# Editing a nanobody against arsenate reductase

The target is arsenate reductase from a Porticoccaceae bacterium: MDYIYGIKTCDKVKKAVSWLQNNGVEYQYVDLRSKTFDNSKVDDWLRQVGSEQLLNKKSRTWRNLDESITSNIQDSHILSLLVEYPTLIKRPILESSDKLIIDFDEEKYLTFYTKKR

The starting nanobody, numbered sequentially along its chain: QVQLVESGGGLVQAGGTLKLSCAASGSTSSIFVMAWYRQAPGKQRELVASIFSDGYTFYADSVKGRFTISKDNAENTLYLRMNSLKPEDTAVYYCKAITMEGDDSDPYWGQGTQVTVSS

Nothing here is measured in a lab: every structure and every effect is a computer prediction.

1. What do the binder edits F32Y, Y56F, S105L and D106E do to the starting design, the first reference? Computed binding goes down sharply, so they are dropped. In the reference, binder F32 rests on target T61, L65, L81 and Y85, while binder S105 hydrogen-bonds to target R60 and N64. The variant cannot be placed reliably, so crowding by the larger side chains is only a guess.

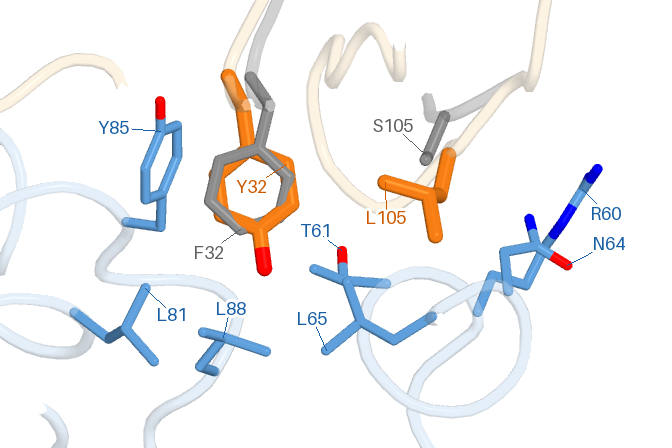
S105L and F32Y near target R60, T61, N64 and Y85, with old side chains gray, new ones orange and target residues blue. Only one of the repeated predictions is pictured each time, with dashes for its possible hydrogen bonds; the discussion ignores those that don't recur across predictions.

2. How do S50A, Y56L, S105R and P107E fare? They are predicted to be deleterious, and the reference stands. Binder S105 and P107 both lie against target N64 beforehand. An arginine at 105 might be repelled by nearby target R60, but there is no dependable structure to confirm this.

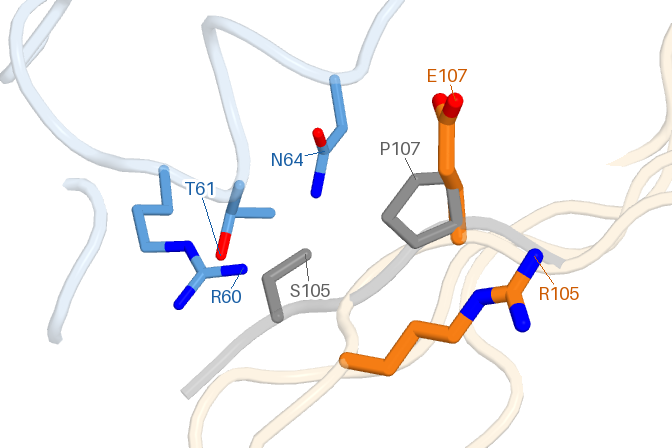
S105R and P107E, overlaid on the reference pose, beside target R60, T61 and N64.

3. What follows from D54N, M100D, G102D and P107V? Computed binding goes up, and this becomes the reference. Binder N54 keeps a hydrogen bond to target S80 while shedding a negative charge near target E84. Binder D100 adds hydrogen bonds to target T61 and T87, and binder D102 forms a salt bridge with target R33. Binder V107 touches target N64 as the proline did. Better matching of charges and polar groups is a plausible cause, though no edit is tested alone.

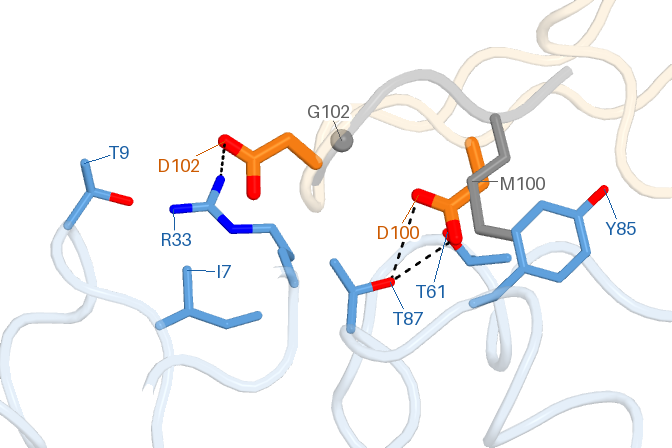
M100D and G102D with target R33, T61, Y85 and T87.

4. Where do F52R and I98Y take the new reference? Computed binding falls steeply, and neither is kept. Binder F52 had covered target L65, I69 and L81, with binder I98 against target N64 and L65. Burying a charge on that hydrophobic patch is probably costly, although the variant's placement is uncertain.

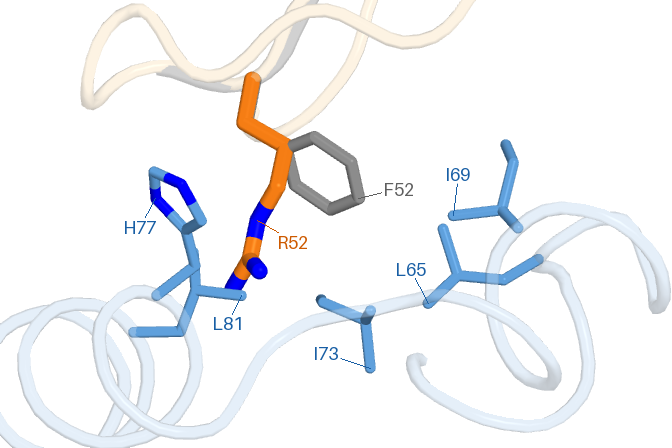
F52R, overlaid on the reference pose, among target L65, I69, I73 and L81.

5. What about F32V, F52V, N54L and V107Q? The set is predicted to be strongly deleterious and is discarded. It shrinks two binder rings that meet target L65 and removes the amide that bonds to target S80. No trustworthy pose emerges, but lost hydrophobic coverage is a reasonable suspect.

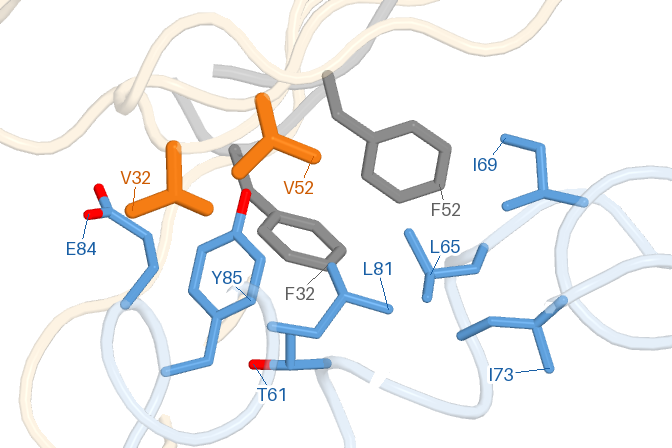
F32V and F52V with target T61, L65, I69, L81 and Y85.

6. How does the design respond to V33L and D104N? The pair is predicted to be beneficial and joins the reference. Binder residue 33 touches target L65 before and after, residue 104 has no lasting contact in either form, and binder K96 loses its hydrogen bond to the target N64 backbone. The longer leucine may fill space better, but the contacts do not clearly explain the gain.

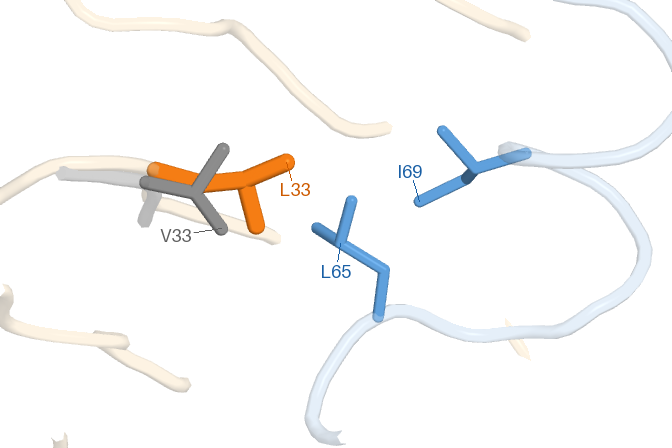
V33L beside target L65 and I69.

7. What is the effect of D103Y with S105I? Computed binding goes far down, leaving the reference unchanged. Binder D103 had leaned on target T87, and binder S105 had fitted against target R60 and T61 while hydrogen-bonding to N64. Isoleucine is bulkier and lacks the hydroxyl, which may matter, though the new contacts cannot be established.

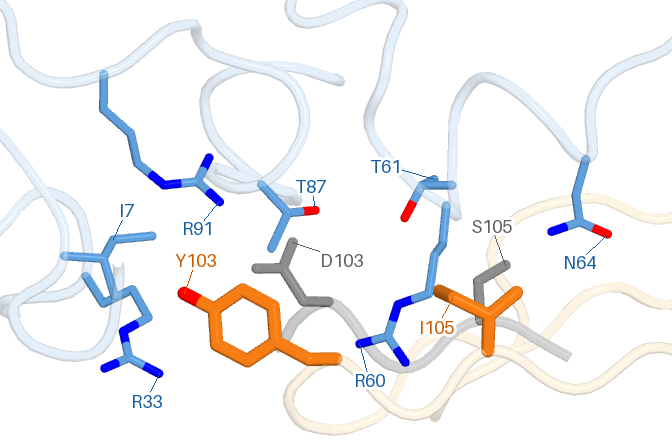
D103Y and S105I near target R60, T61, N64 and T87.

8. What comes of L33V, F58Y, D100R and D103S? This round is predicted to be highly deleterious and is not carried forward. Binder Y58 keeps the old ring's contacts with target S68, I69 and N72. However, binder V33 only grazes target L65, binder R100 loses the hydrogen bonds to target T61 and T87, and binder S103 lets go of T87. The damage may be spread over these three sites.

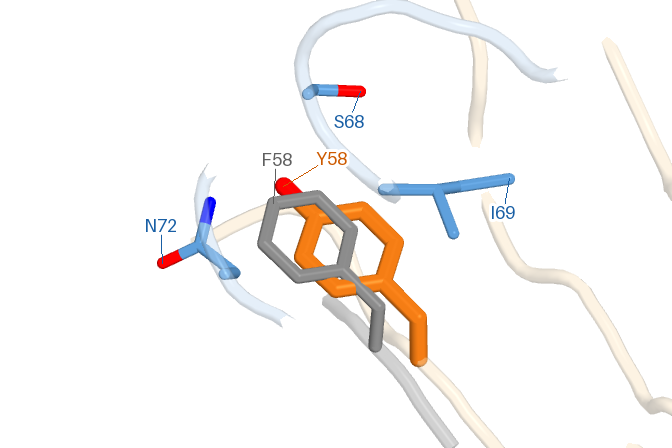
F58Y against target S68, I69 and N72.

9. Do S53L and N54K change the prediction? Yes, computed binding goes down, and both are set aside. Binder L53 still touches target Y85 but loses serine's hydrogen bonds to it and to target E84. Binder K54 gives up bonds to target H77 and S80 and hardly reaches E84. An opposite charge nearby seems a poor substitute for well-placed hydrogen bonds.

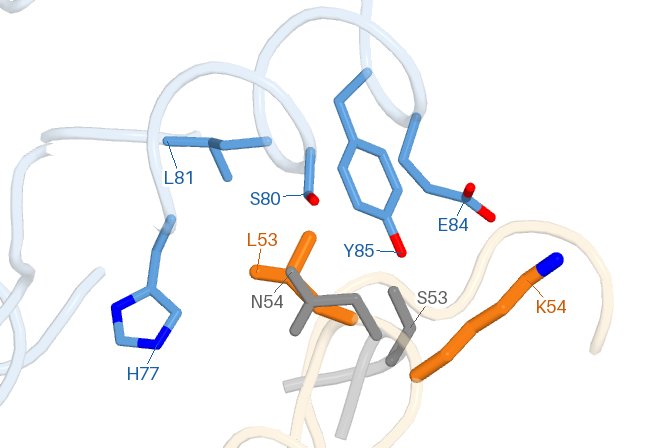
S53L and N54K with target H77, S80, E84 and Y85.

10. What happens with F32V and F52L? They are predicted to be deleterious, so the phenylalanines stay. Binder V32 retains target T61 and Y85 but no longer reaches L65 or L88. Binder L52 merely brushes target L65, I73 and L81. Both replacements are hydrophobic, which suggests that size and shape also count on this surface.

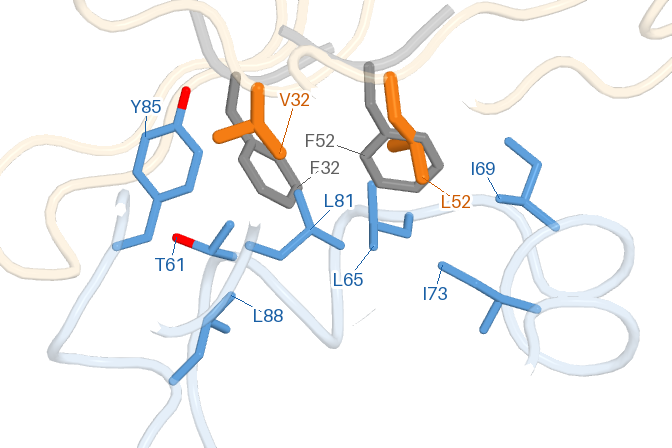
F32V and F52L with target L65, I73, L81, Y85 and L88.

11. How do F32Y and D102Y compare with the reference? Computed binding drops a long way, and they are rejected. Binder Y32 gains a hydrogen bond to the target T61 backbone but loses target L88, and binder I31 loses its backbone bond to target Y85. Binder Y102 still lies on target R33, without the salt bridge. The missing charge, disturbed packing around the new hydroxyl at 32, or both could be responsible.

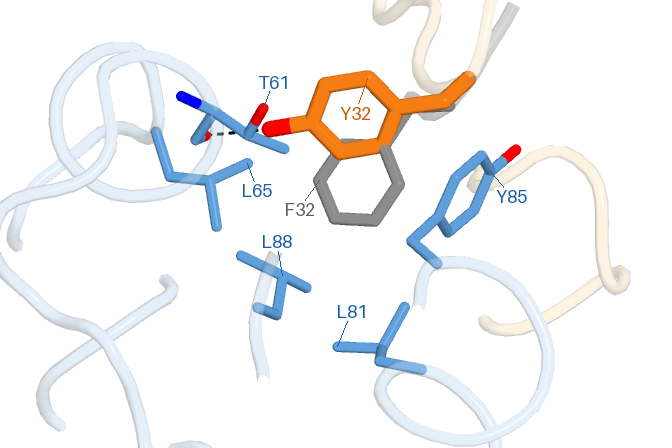
F32Y among target T61, L65, Y85 and L88.

12. What do I31L, S53V, Y56V and I98Y bring? Computed binding goes down, and the reference holds. Binder L31 loses the backbone bond to target Y85, binder V53 the bonds to target E84 and Y85, and binder V56 the contact with target I73. Binder Y98 extends to target I69, but binder L33 and F52 come off target L65. The added contacts apparently do not repay these losses.

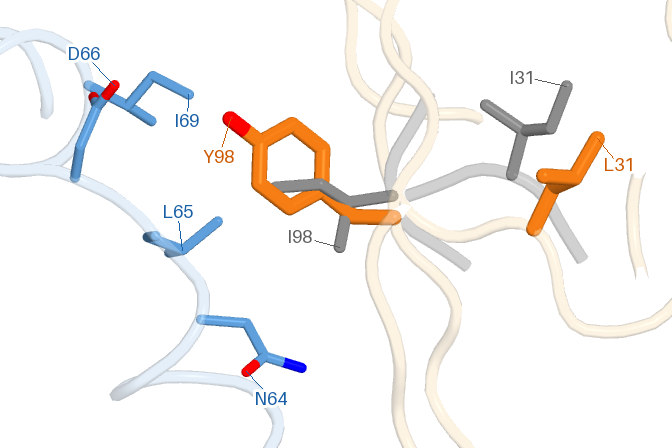
I98Y and I31L, shown with target N64, L65, D66 and I69.

13. What is the result of I98T and T99V? They are predicted to be severely deleterious and are dropped. Binder I98 had nestled against target N64 and L65, whereas threonine only skims T61 and N64. Binder residue 99 scarcely meets the target either way, and binder S105 shifts its hydrogen bond from target N64 to T61. Lost hydrophobic packing at 98 is the likelier cause, though it is not isolated.

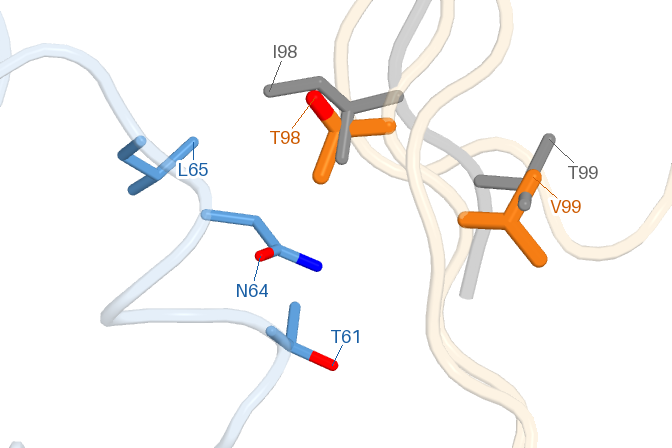
I98T and T99V beside target T61, N64 and L65.

14. And F32T together with I98S? Computed binding goes down heavily, so nothing is adopted. Two hydrophobic binder side chains that share target L65 become small and polar. This would presumably leave the leucine poorly covered, but the variant has no reliable pose to inspect.

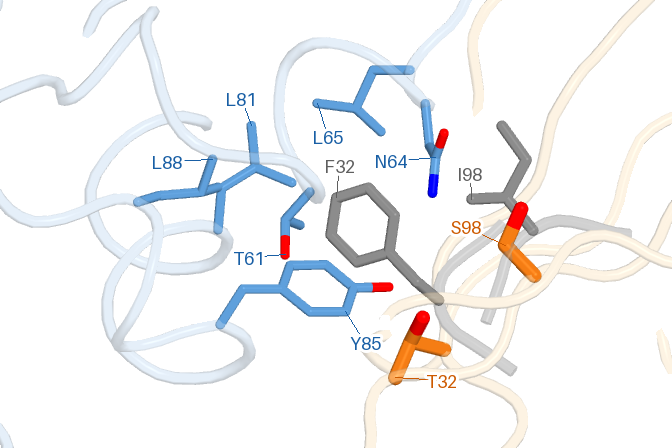
F32T and I98S with target T61, N64, L65 and Y85.

15. How does a round with Y56F and D100I turn out? It is predicted to be neutral, and the reference is retained. Binder F56 keeps target H77 but loses I73. Binder I100 trades the hydrogen bonds to target T61 and T87 for contact with target L88, while the binder D102 backbone picks up T87. These gains and losses may roughly cancel.

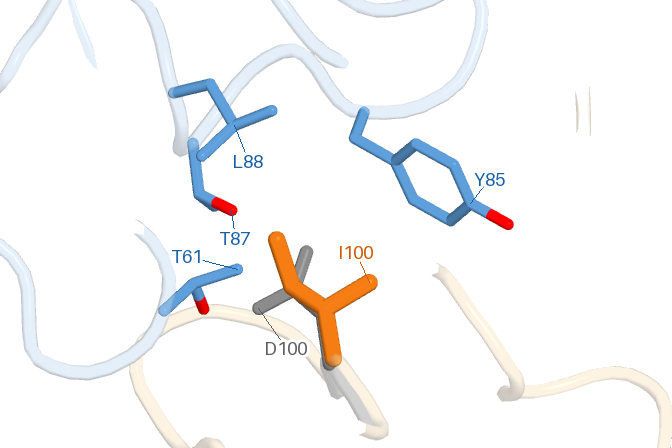
D100I with target T61, Y85, T87 and L88.

16. What do L33F, F52R, S53V and F58N do together? They are predicted to be strongly deleterious, and the set is discarded. Binder F52 had covered target L65, I69, I73 and L81, and binder S53 had bonded to target E84 and Y85. Arginine and valine seem ill suited to those roles, but without a credible pose the blame cannot be divided.

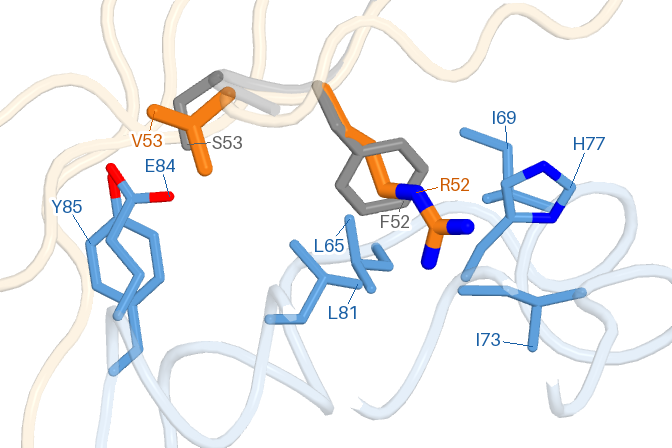
F52R and S53V, overlaid on the reference pose, near target L65, L81, E84 and Y85.

17. What about I31M with F58N? Computed binding goes up, and both enter the reference. Binder M31 keeps the backbone bond to target Y85. Binder N58 replaces ring packing on target S68, I69 and N72 with a hydrogen bond to the S68 backbone, while binder L33 and S50 gain contact with target I69. The smaller residue may let its neighbours settle closer, though M31 could also contribute.

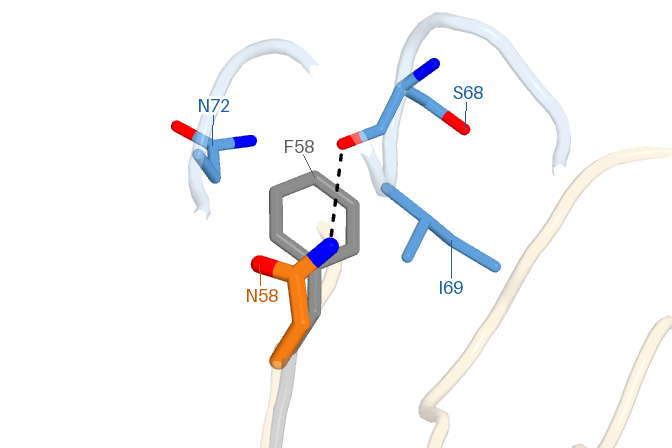
F58N beside target S68, I69 and N72.

18. How do S30D and L33F affect the design? Computed binding stays about level, and neither is taken up. Binder residue 30 remains at the fringe of target Y85, and binder F33 meets target L65 and I69 as leucine did. Binder F32 gains target L81, while binder S50 loses target I69 and binder N58 its hydrogen bond. Position 33 appears to have room for a ring.

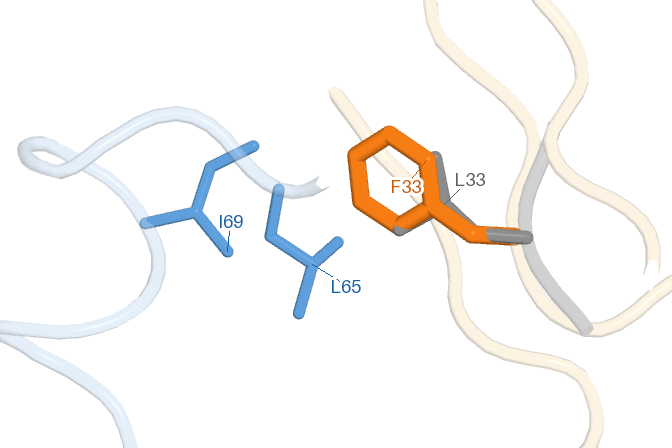
L33F against target L65 and I69.

19. What follows from S50D and F52N? Computed binding goes down drastically, and the reference remains. Binder S50 and F52 both touch target I69 beforehand, with the ring also spanning target L65, I73 and L81. A carboxylate and an amide probably match these hydrocarbon side chains poorly, although the variant's position is unresolved.

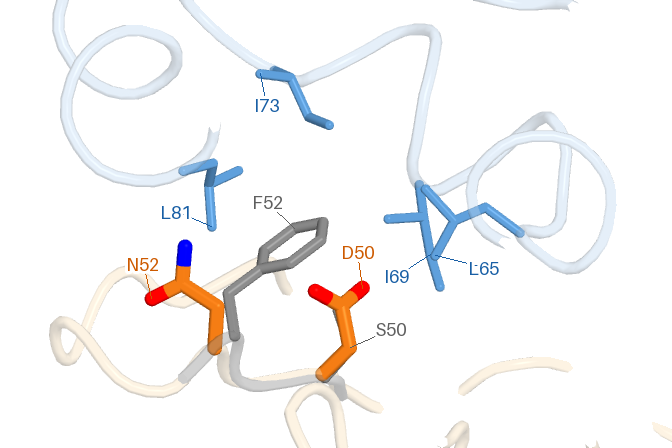
F52N and S50D, overlaid on the reference pose, with target L65, I69, I73 and L81.

The best design overall comes from round 17 and carries I31M, V33L, D54N, F58N, M100D, G102D, D104N and P107V. Its computed binding is far better than the starting design's, and its interface is predicted with moderate confidence.

Its sequence is: QVQLVESGGGLVQAGGTLKLSCAASGSTSSMFLMAWYRQAPGKQRELVASIFSNGYTNYADSVKGRFTISKDNAENTLYLRMNSLKPEDTAVYYCKAITDEDDNSDVYWGQGTQVTVSS

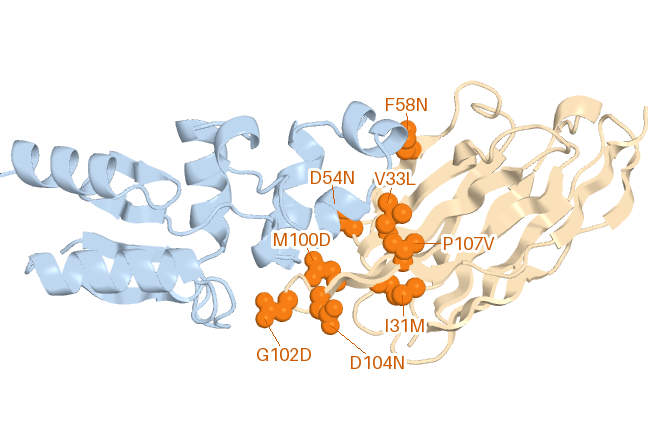
The final complex, with the target pale blue, the binder pale orange and side chains that differ from the start as orange spheres.

The predictions favor a binder that covers the target's hydrophobic patch of L65, I69, I73, L81, Y85 and L88. Binder F32, F52 and I98 appear to carry this core, supported by leucine or phenylalanine at 33. Every round that replaces one of those three fares worse, although each also includes another edit.

Around the core, the predictions favor compact polar side chains: binder S53 for target E84, binder N54 for target H77 and S80, binder N58 for the target S68 backbone, and binder S105 for target N64. Charges pair up as well, with binder D102, D106 and K96 meeting target R33, R60 and D66 respectively. Binder position 100 seems to accept either a hydrogen-bonding aspartate or a hydrophobic isoleucine.

They disfavor smaller or more polar residues at binder positions 32, 52 and 98, tyrosine at 32 or 98, and charges facing the hydrophobic patch. Bulky replacements for the serines at 53 and 105 also appear only in designs predicted to bind less well.